# Antibody replacements against an HTH deoR-type protein

The target is an HTH deoR-type domain-containing protein from Methanoculleus chikugoensis.

Target sequence: MRMDTLSVSHLRKMDLSDRQILAVERIKVEGSITRSAYQSLTGVSEATALRDLKALVDRGILEQVGTSKKKTQYVLRKESL

Starting antibody Fv, numbered sequentially along each chain: VH: QVQLVQSGAEVKKPGSSVKVSCKASGGSSRYYVTSWVRQAPGQGLEWMGWILPSADITNYAQKFQGRVIITADESSNTAYMELNSLKSEDTAVYYCAKFDLPHLFRGSSGYHSLNLIWGQGTMVTVSS VL: DIVLTQTPLSLPVSLGDQASISCRSSQSLDGSDGENWLHWYLQKPGQSPKLLIYKVSNRQSGVPDRFSGSGSGTDFTLKISRVEAEDLGVYFCSQIGRGPILTFGAGTKLELK

Computed backbone of the complex, before any changes:
């Protein structure tokens, strides 16, 4: 993990919301998150959760793994060093 | 073993503010939150909010939104709760407690024991 | 949003009695991980709350085996098989919901008849 890339300070400069930053911090510890776990963590609707997670993927922070929307996991993007 | 030690009792006048501290001794994970809960005399427990110090993220109960400020100083392992515009109804014992956010840590014993440790409480009396 | 309703609010007992305290949730507490994050605390006069049971049925270290918890979904129960004087006080159920938000029941006062 690159600390400067994934620091809270850096994530705030990318204009991420507090709930998105909270989710990234959790993924650093847990390895992954599902949409339902994101909703449990943040308290948002399914639509908002999908939108938030898509934004994290689009920004290169997360990547999707899996084939079904309900079982899709989101992990930190593995950047080649 | 984590212990939480809170600042001493305070007597305040209506309209003033109070700031209660909560210092953790022993190991502290940057992924634990510090929650604040109060209990008016003869009443139940009322959650006020929490802070995740590592990310400087707070969540306030709607009732206290706009009056409570929860902060933390990671270097001293101390969290603070400031309640403004005090009223007589704010007379209560104020507790801090540490808990893991759901799904931040895996491991049943570590999560449970650390999340459920309470400070000794701080009596705040608001009277004229 | 979740409301925890405890019954009874007052439970008079004699020492040696069995005691049963109910906590009902307005919504299912089944989590995405298949676990129910429902906890039980005892608060003795002048003390902070102390954890007895976590995640429905797991006794905290040092809690005697006369305490047991059960339930799932919306209905949860704390039982004391044989009440002792040290068990007197107010019992609270609690849960951590989405957000996360901490919720407490109103309490059940276990007291001598």
């Amino acid at each position: 993990m690159r600390m400067d890339t994934l620091s809270v300070s850096h994530l705030r400069k990318m204009d991420l919301s507090d709930r998105q930053i909270l989710a990234v911090e959790r993924i650093k510890v847990e390895g992954s998150i599902t949409r339902s776990a994101y909703q449990s963590l943040t308290g948002v609707s399914e639509a908002t959760a999908l939108r938030d997670l898509k934004a994290l993927v689009d920004r290169g922070i997360l990547e999707q793994v899996g084939t079904s929307k309900k079982k899709t996991q989101y992990v930190l993007r593995k950047e080649s060093l | 073993q984590v212990q939480l030690v809170q600042s001493g009792a305070e007597v305040k006048k209506p309209g003033s503010s109070v700031k209660v501290s909560c210092k953790a001794s022993g190991g502290s994970s940057r992924y634990y939150v510090t929650s604040w809960v109060r209990q008016a005399p003869g009443q139940g427990l009322e959650w006020m909010g929490w802070i995740l110090p590592s990310a400087d993220i707070t969540n306030y109960a709607q009732k206290f939104q706009g009056r409570v400020i929860i902060t933390a100083d990671e270097s001293s392992n101390t969290a603070y709760m400031e309640l403004n515009s005090l009223k007589s109804e704010d007379t209560a014992v104020y507790y801090c407690a540490k808990f893991d956010l759901p799904h931040l840590f895996r491991g049943s014993s570590g999560y449970h024991s650390l999340n459920l440790i309470w400070g000794q409480g701080t009596m705040v009396t608001v009277s004229s | 949003d979740i409301v925890l309703t405890q019954t009874p609010l007052s439970l008079p007992v004699s020492l040696g009695d069995q005691a049963s305290i109910s906590c009902r949730s307005s919504q299912s507490l089944d989590g995405s991980d298949g676990e129910n994050w429902l906890h039980w605390y005892l608060q003795k006069p002048g003390q902070s709350p102390k954890l007895l049971i976590y995640k429905v049925s797991n006794r905290q270290s040092g809690v005697p085996d006369r305490f047991s918890g059960s339930g799932s979904g919306t209905d949860f129960t704390l039982k004391i098989s044989r009440v002792e004087a040290e068990d007197l006080g107010v019992y609270f159920c609690s849960q951590i919901g989405r957000g996360p938000i901490l919720t407490f029941g109103a309490g059940t006062k276990l007291e001598l008849k």

All structures and binding effects here are computed, and only experiments could confirm them.

## The heavy-chain CDR-H1 and CDR-H2 loops

The first step puts phenylalanine in place of heavy-chain Tyr31, and predicted binding is about the same. Tyrosine rests against the target's Val29 in CDR-H1, while phenylalanine keeps that contact and also reaches Glu25. The hydroxyl therefore seems dispensable, but the starting design remains the current lead.

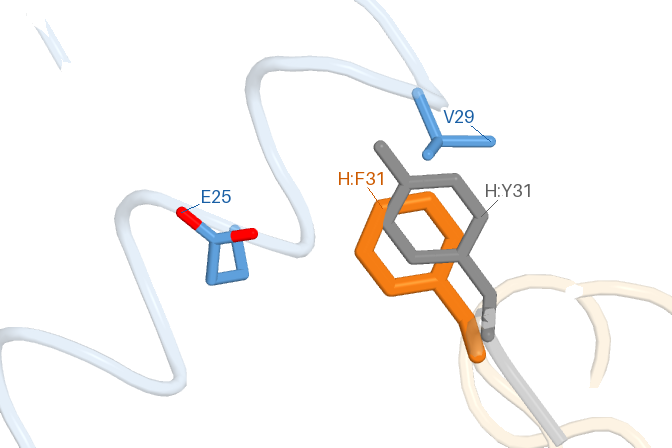
Phenylalanine in place of heavy-chain Tyr31 near target Glu25 and Val29, with the old side chain gray, the new one orange and target residues blue. Only one of the repeated predictions is pictured each time, with dashes for its possible hydrogen bonds; the description keeps to bonds found in a majority of the models.

Arginine in place of heavy-chain Ile57 is predicted to weaken binding. This CDR-H2 isoleucine sits against the target's Asp18, Ile21 and Leu22, and the variant cannot be placed reliably on the target. Arginine could in principle pair with Asp18, but a long, charged side chain probably suits the two hydrophobic neighbors poorly.

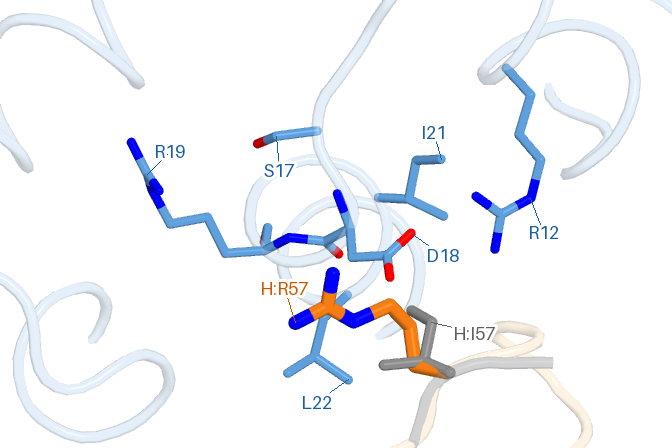
Arginine in place of heavy-chain Ile57, overlaid on the earlier pose, with target Arg12, Asp18, Ile21 and Leu22.

With leucine in place of heavy-chain Ser54, the design comes out behind in the prediction. Serine only grazes the target's Val8 and Glu25, and the leucine variant has no dependable binding geometry. A bulky nonpolar group may crowd the loop or sit badly beside the glutamate.

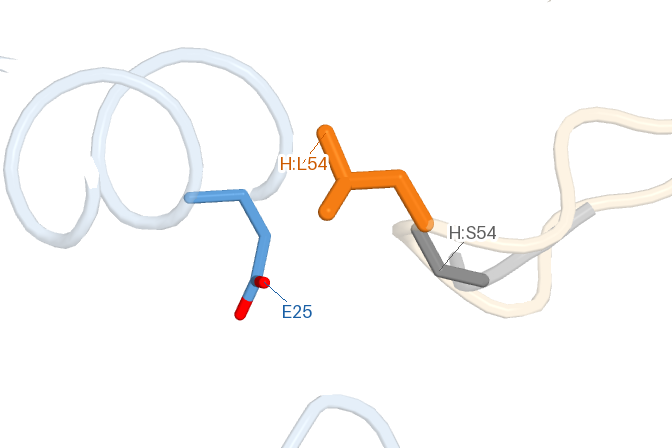
Leucine in place of heavy-chain Ser54, beside target Glu25.

Glutamate in place of heavy-chain Asp56 makes no real difference to the prediction. Either acid just brushes the target's Arg12, so the extra length brings no firm charge pairing. Elsewhere, heavy-chain Phe105 gains contact with target Arg26, while heavy-chain Ala55 loses contact with target Val8. Asp56 stays.

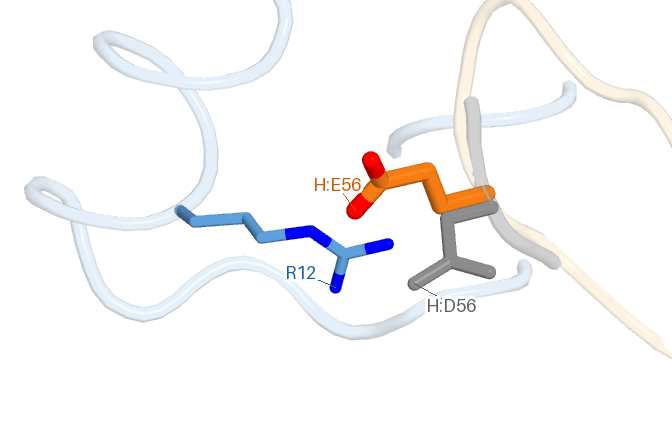
Glutamate in place of heavy-chain Asp56, beside target Arg12.

Valine in place of heavy-chain Ile57 gives a predicted loss. Valine keeps the branched, hydrophobic character but is one carbon shorter, and the model no longer settles on a pose. Isoleucine's full reach may be needed to meet the target's Asp18, Ile21 and Leu22.

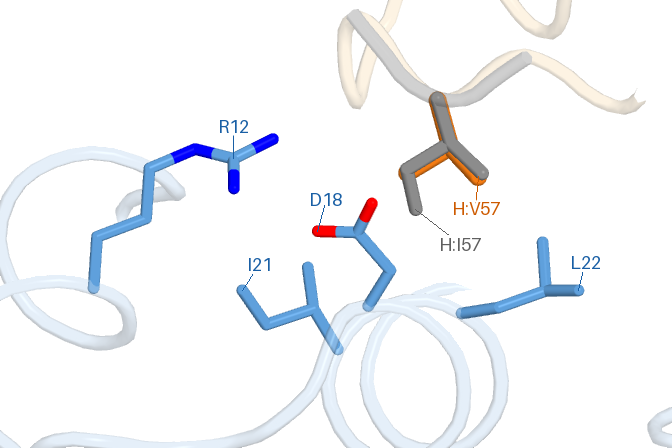
Valine in place of heavy-chain Ile57, with target Arg12, Asp18, Ile21 and Leu22.

## The light-chain contacts and CDR-H3

Leucine in place of light-chain Arg98 is predicted to weaken binding. This CDR-L3 arginine lies against Gly43 in a target loop, whereas the variant's placement is uncertain. Arginine's length or polar tip may suit this spot, though no salt bridge appears that would explain the preference.

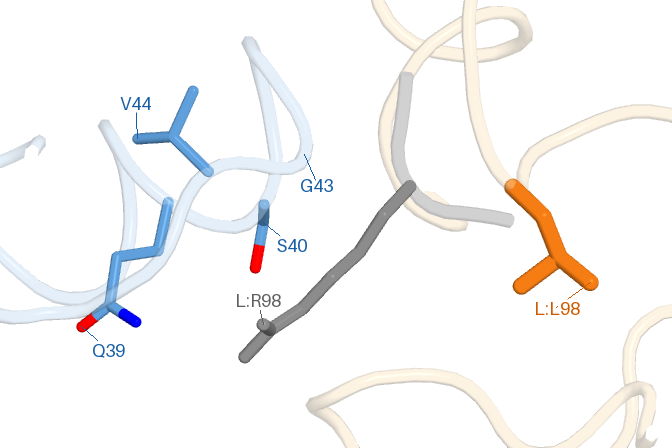
Leucine in place of light-chain Arg98, with target Gln39, Ser40, Gly43 and Val44.

Tyrosine in place of heavy-chain Leu101 leaves the prediction level, although the contacts shift considerably. Leucine leans on the target's Leu22 from CDR-H3, while tyrosine only skims Glu30. Heavy-chain His103 now meets target Val29, and heavy-chain Tyr31 loses it. The heavy-chain Gly107 backbone hydrogen-bonds to target Arg26, and heavy-chain Ser108 to Glu30. These changes may offset one another, and Leu101 is kept.

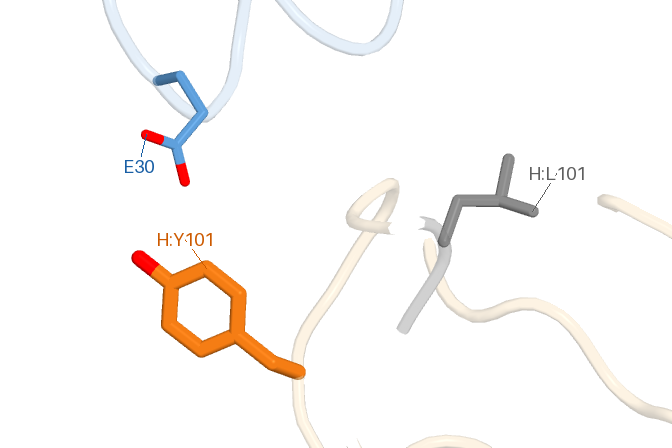
Tyrosine in place of heavy-chain Leu101 near target Glu30, with the old binder overlaid on the new pose.

For valine in place of light-chain Ser32, the predicted result is a tie. Both side chains touch the target's Ser36 from CDR-L1. This contact seems indifferent to whether the small residue is polar or hydrophobic, and the current lead is unchanged.

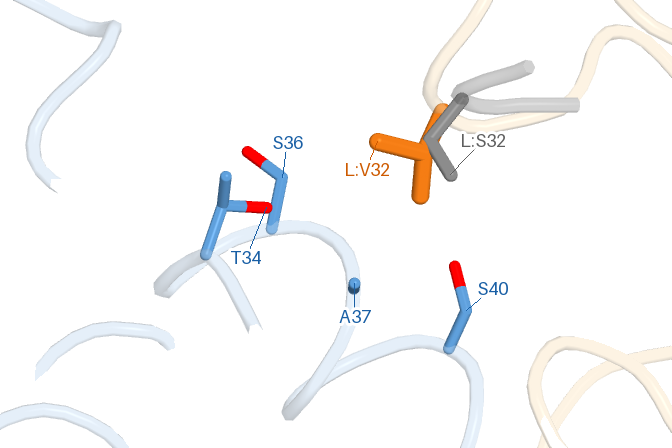
Valine in place of light-chain Ser32, with target Thr34, Ser36, Ala37 and Ser40.

## CDR-H2 against the target's helices

Phenylalanine in place of heavy-chain Ile57 comes out behind in the prediction. No trustworthy pose emerges to show the ring taking over isoleucine's contacts with target Asp18, Ile21 and Leu22. Since charged, smaller and aromatic replacements all lose, the site probably selects for shape as well as hydrophobicity.

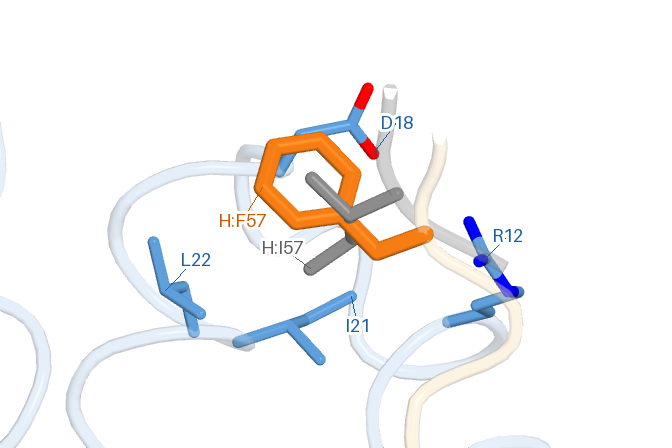
Phenylalanine in place of heavy-chain Ile57, with target Arg12, Asp18, Ile21 and Leu22.

Putting proline in place of heavy-chain Ala55 brings a predicted loss. Alanine nestles against the target's Val8, and its backbone hydrogen-bonds to Arg12. The variant's pose is unresolved, but proline restricts backbone geometry and could disturb that arrangement.

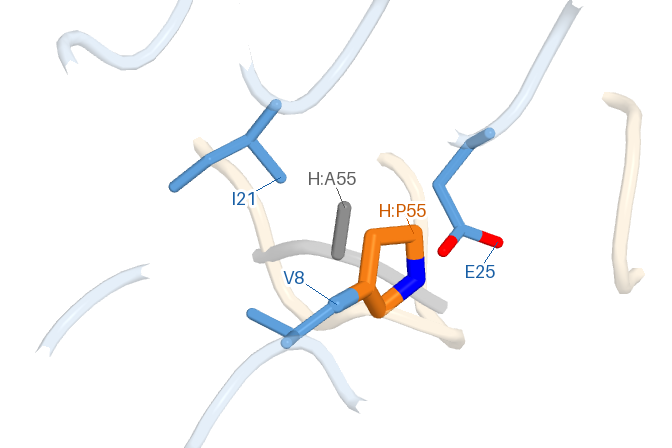
Proline in place of heavy-chain Ala55, with target Val8, Ile21 and Glu25.

Arginine in place of heavy-chain Ala55 is predicted to weaken binding too. The model again finds no reliable fit, so the contacts with target Val8 and Arg12 cannot be confirmed. Taken with proline, this suggests a snug position that favors a small side chain on an unconstrained backbone. The starting design is still the current lead.

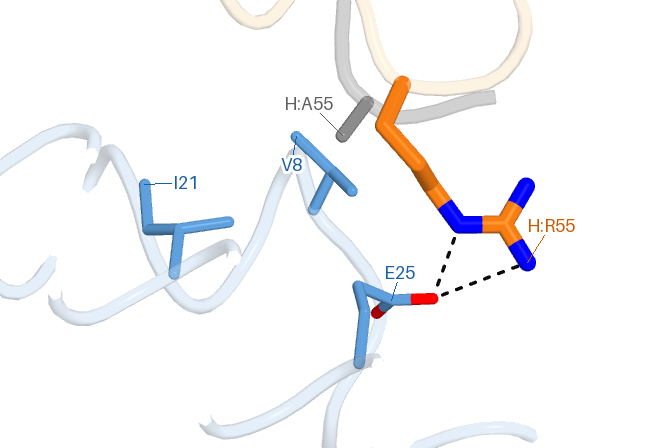
Arginine in place of heavy-chain Ala55, with target Val8, Ile21 and Glu25.

## The middle of CDR-H3

Phenylalanine in place of heavy-chain Leu104 gives a large predicted gain. Leucine has no consistent target contact, and phenylalanine only grazes Leu22, so direct contact hardly explains the result. Next door, however, heavy-chain Phe105 gains contacts with target Glu25 and Arg26, while heavy-chain Tyr31 leaves Val29. The new ring may help shape the loop so that its neighbor seats better. This variant becomes the current lead.

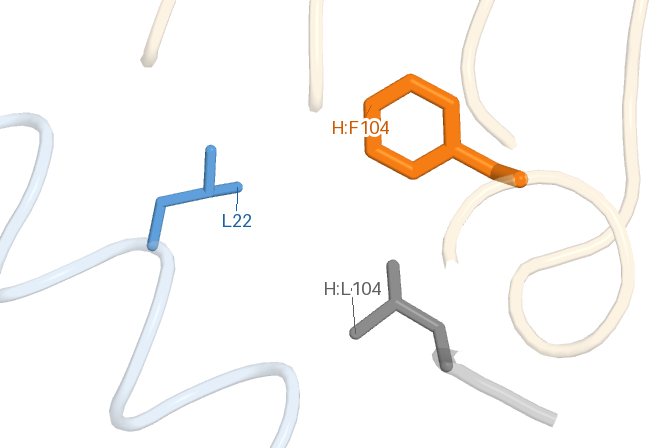
Phenylalanine in place of heavy-chain Leu104 near target Leu22, with the old binder overlaid on the new pose.

With tyrosine in place of heavy-chain Phe105, the design falls far behind in the prediction. In the current lead, Phe105 lies among the target's Leu22, Glu25, Arg26, Val29 and Leu41, and its backbone hydrogen-bonds to Arg26. The tyrosine variant has no convincing pose. Its added hydroxyl may lack room or a hydrogen-bond partner in this largely hydrophobic pocket, so Phe105 stays.

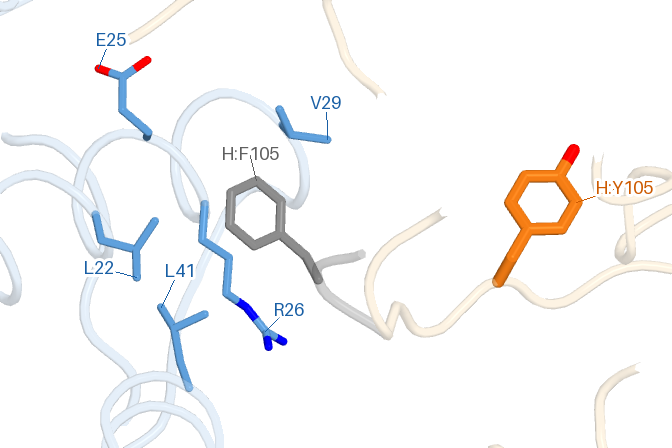
Tyrosine in place of heavy-chain Phe105, overlaid on the earlier pose, with target Leu22, Glu25, Arg26, Val29 and Leu41.

## The light-chain CDR-L3 and CDR-L1 loops

Arginine in place of light-chain Gly99 is predicted to strengthen binding. Glycine makes a backbone-to-backbone hydrogen bond with the target's Ser40. Arginine keeps it and also lies against Thr42 and Gly43, where a helix gives way to a loop. No salt bridge appears, so the benefit plausibly comes from the added surface contact. Arg99 joins heavy-chain Phe104 in the current lead.

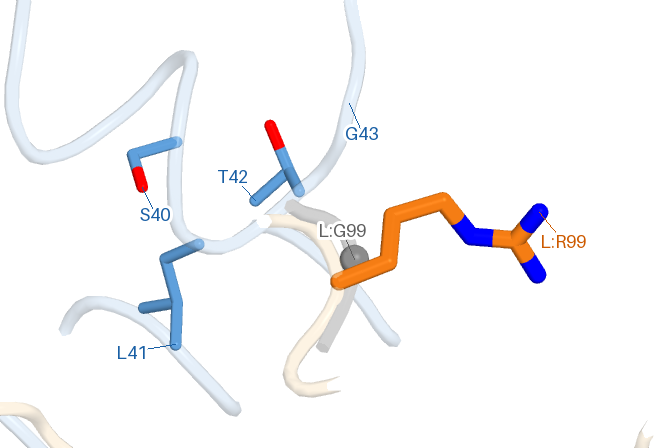
Arginine in place of light-chain Gly99, with target Ser40, Leu41, Thr42 and Gly43.

Glutamine in place of light-chain Gly31 causes a large predicted loss. Neither residue touches the target consistently, yet heavy-chain Ala55 loses its contact with target Val8, and light-chain Arg98 loses its contact with Ser40. Glycine may permit a CDR-L1 shape that supports the wider interface, though the contacts do not establish this. Gly31 is retained.

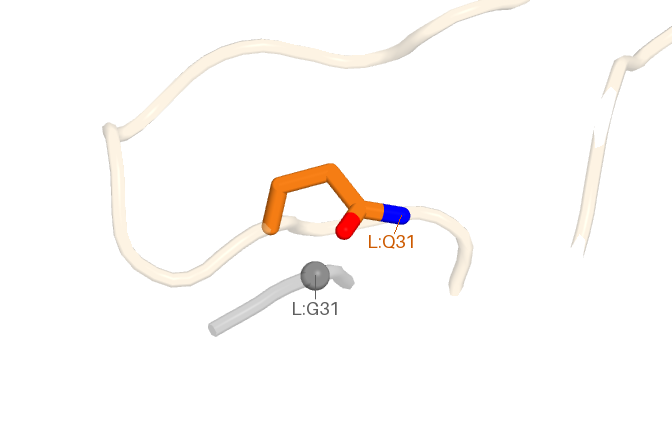
Glutamine in place of light-chain Gly31, with no target residue close enough to draw.

## What the target wants from a binder

The best design carries phenylalanine in place of heavy-chain Leu104 and arginine in place of light-chain Gly99. It comes out far ahead of the start in the prediction, with moderate confidence in the modelled interface.

Final sequence: VH: QVQLVQSGAEVKKPGSSVKVSCKASGGSSRYYVTSWVRQAPGQGLEWMGWILPSADITNYAQKFQGRVIITADESSNTAYMELNSLKSEDTAVYYCAKFDLPHFFRGSSGYHSLNLIWGQGTMVTVSS VL: DIVLTQTPLSLPVSLGDQASISCRSSQSLDGSDGENWLHWYLQKPGQSPKLLIYKVSNRQSGVPDRFSGSGSGTDFTLKISRVEAEDLGVYFCSQIGRRPILTFGAGTKLELK

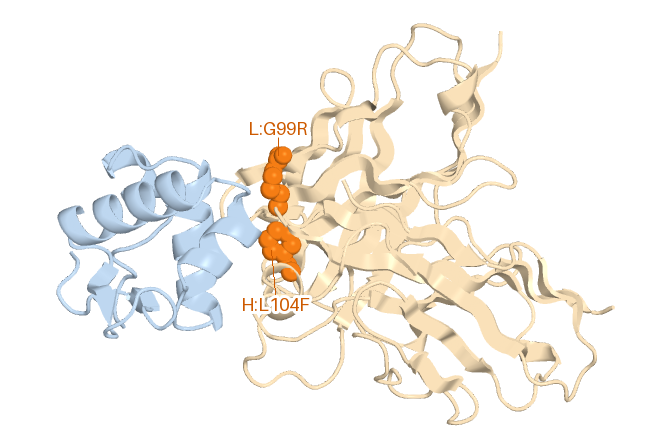
The whole final complex, with the target pale blue, the binder pale orange and side chains that differ from the start as orange spheres.

The predictions favor an interface centered on heavy-chain Phe105, its plain aromatic ring set among target Leu22, Glu25, Arg26, Val29 and Leu41, with a second phenylalanine at 104 beside it. Around this pair, heavy-chain Leu101 and Pro102 cover target Val29, and heavy-chain Ser109 hydrogen-bonds to Glu30.

In CDR-H2, they favor isoleucine at 57 against target Asp18, Ile21 and Leu22, with small residues at 54 and 55. On the light chain, they favor long arginine side chains at 98 and 99 along target Ser40, Thr42 and Gly43, with the backbone hydrogen bond to Ser40 preserved. Light-chain Pro100 adds contact with target Leu41.

Heavy-chain positions 31, 56 and 101 and light-chain position 32 each tolerate the one replacement tried on the starting design, without a predicted gain. The predictions argue against a hydroxyl on heavy-chain Phe105, a different size or charge at heavy-chain Ile57, and bulk or backbone restriction around heavy-chain Ser54 and Ala55. They also favor keeping light-chain Arg98 over leucine, and light-chain Gly31 over glutamine, even though that glycine makes no steady contact with the target.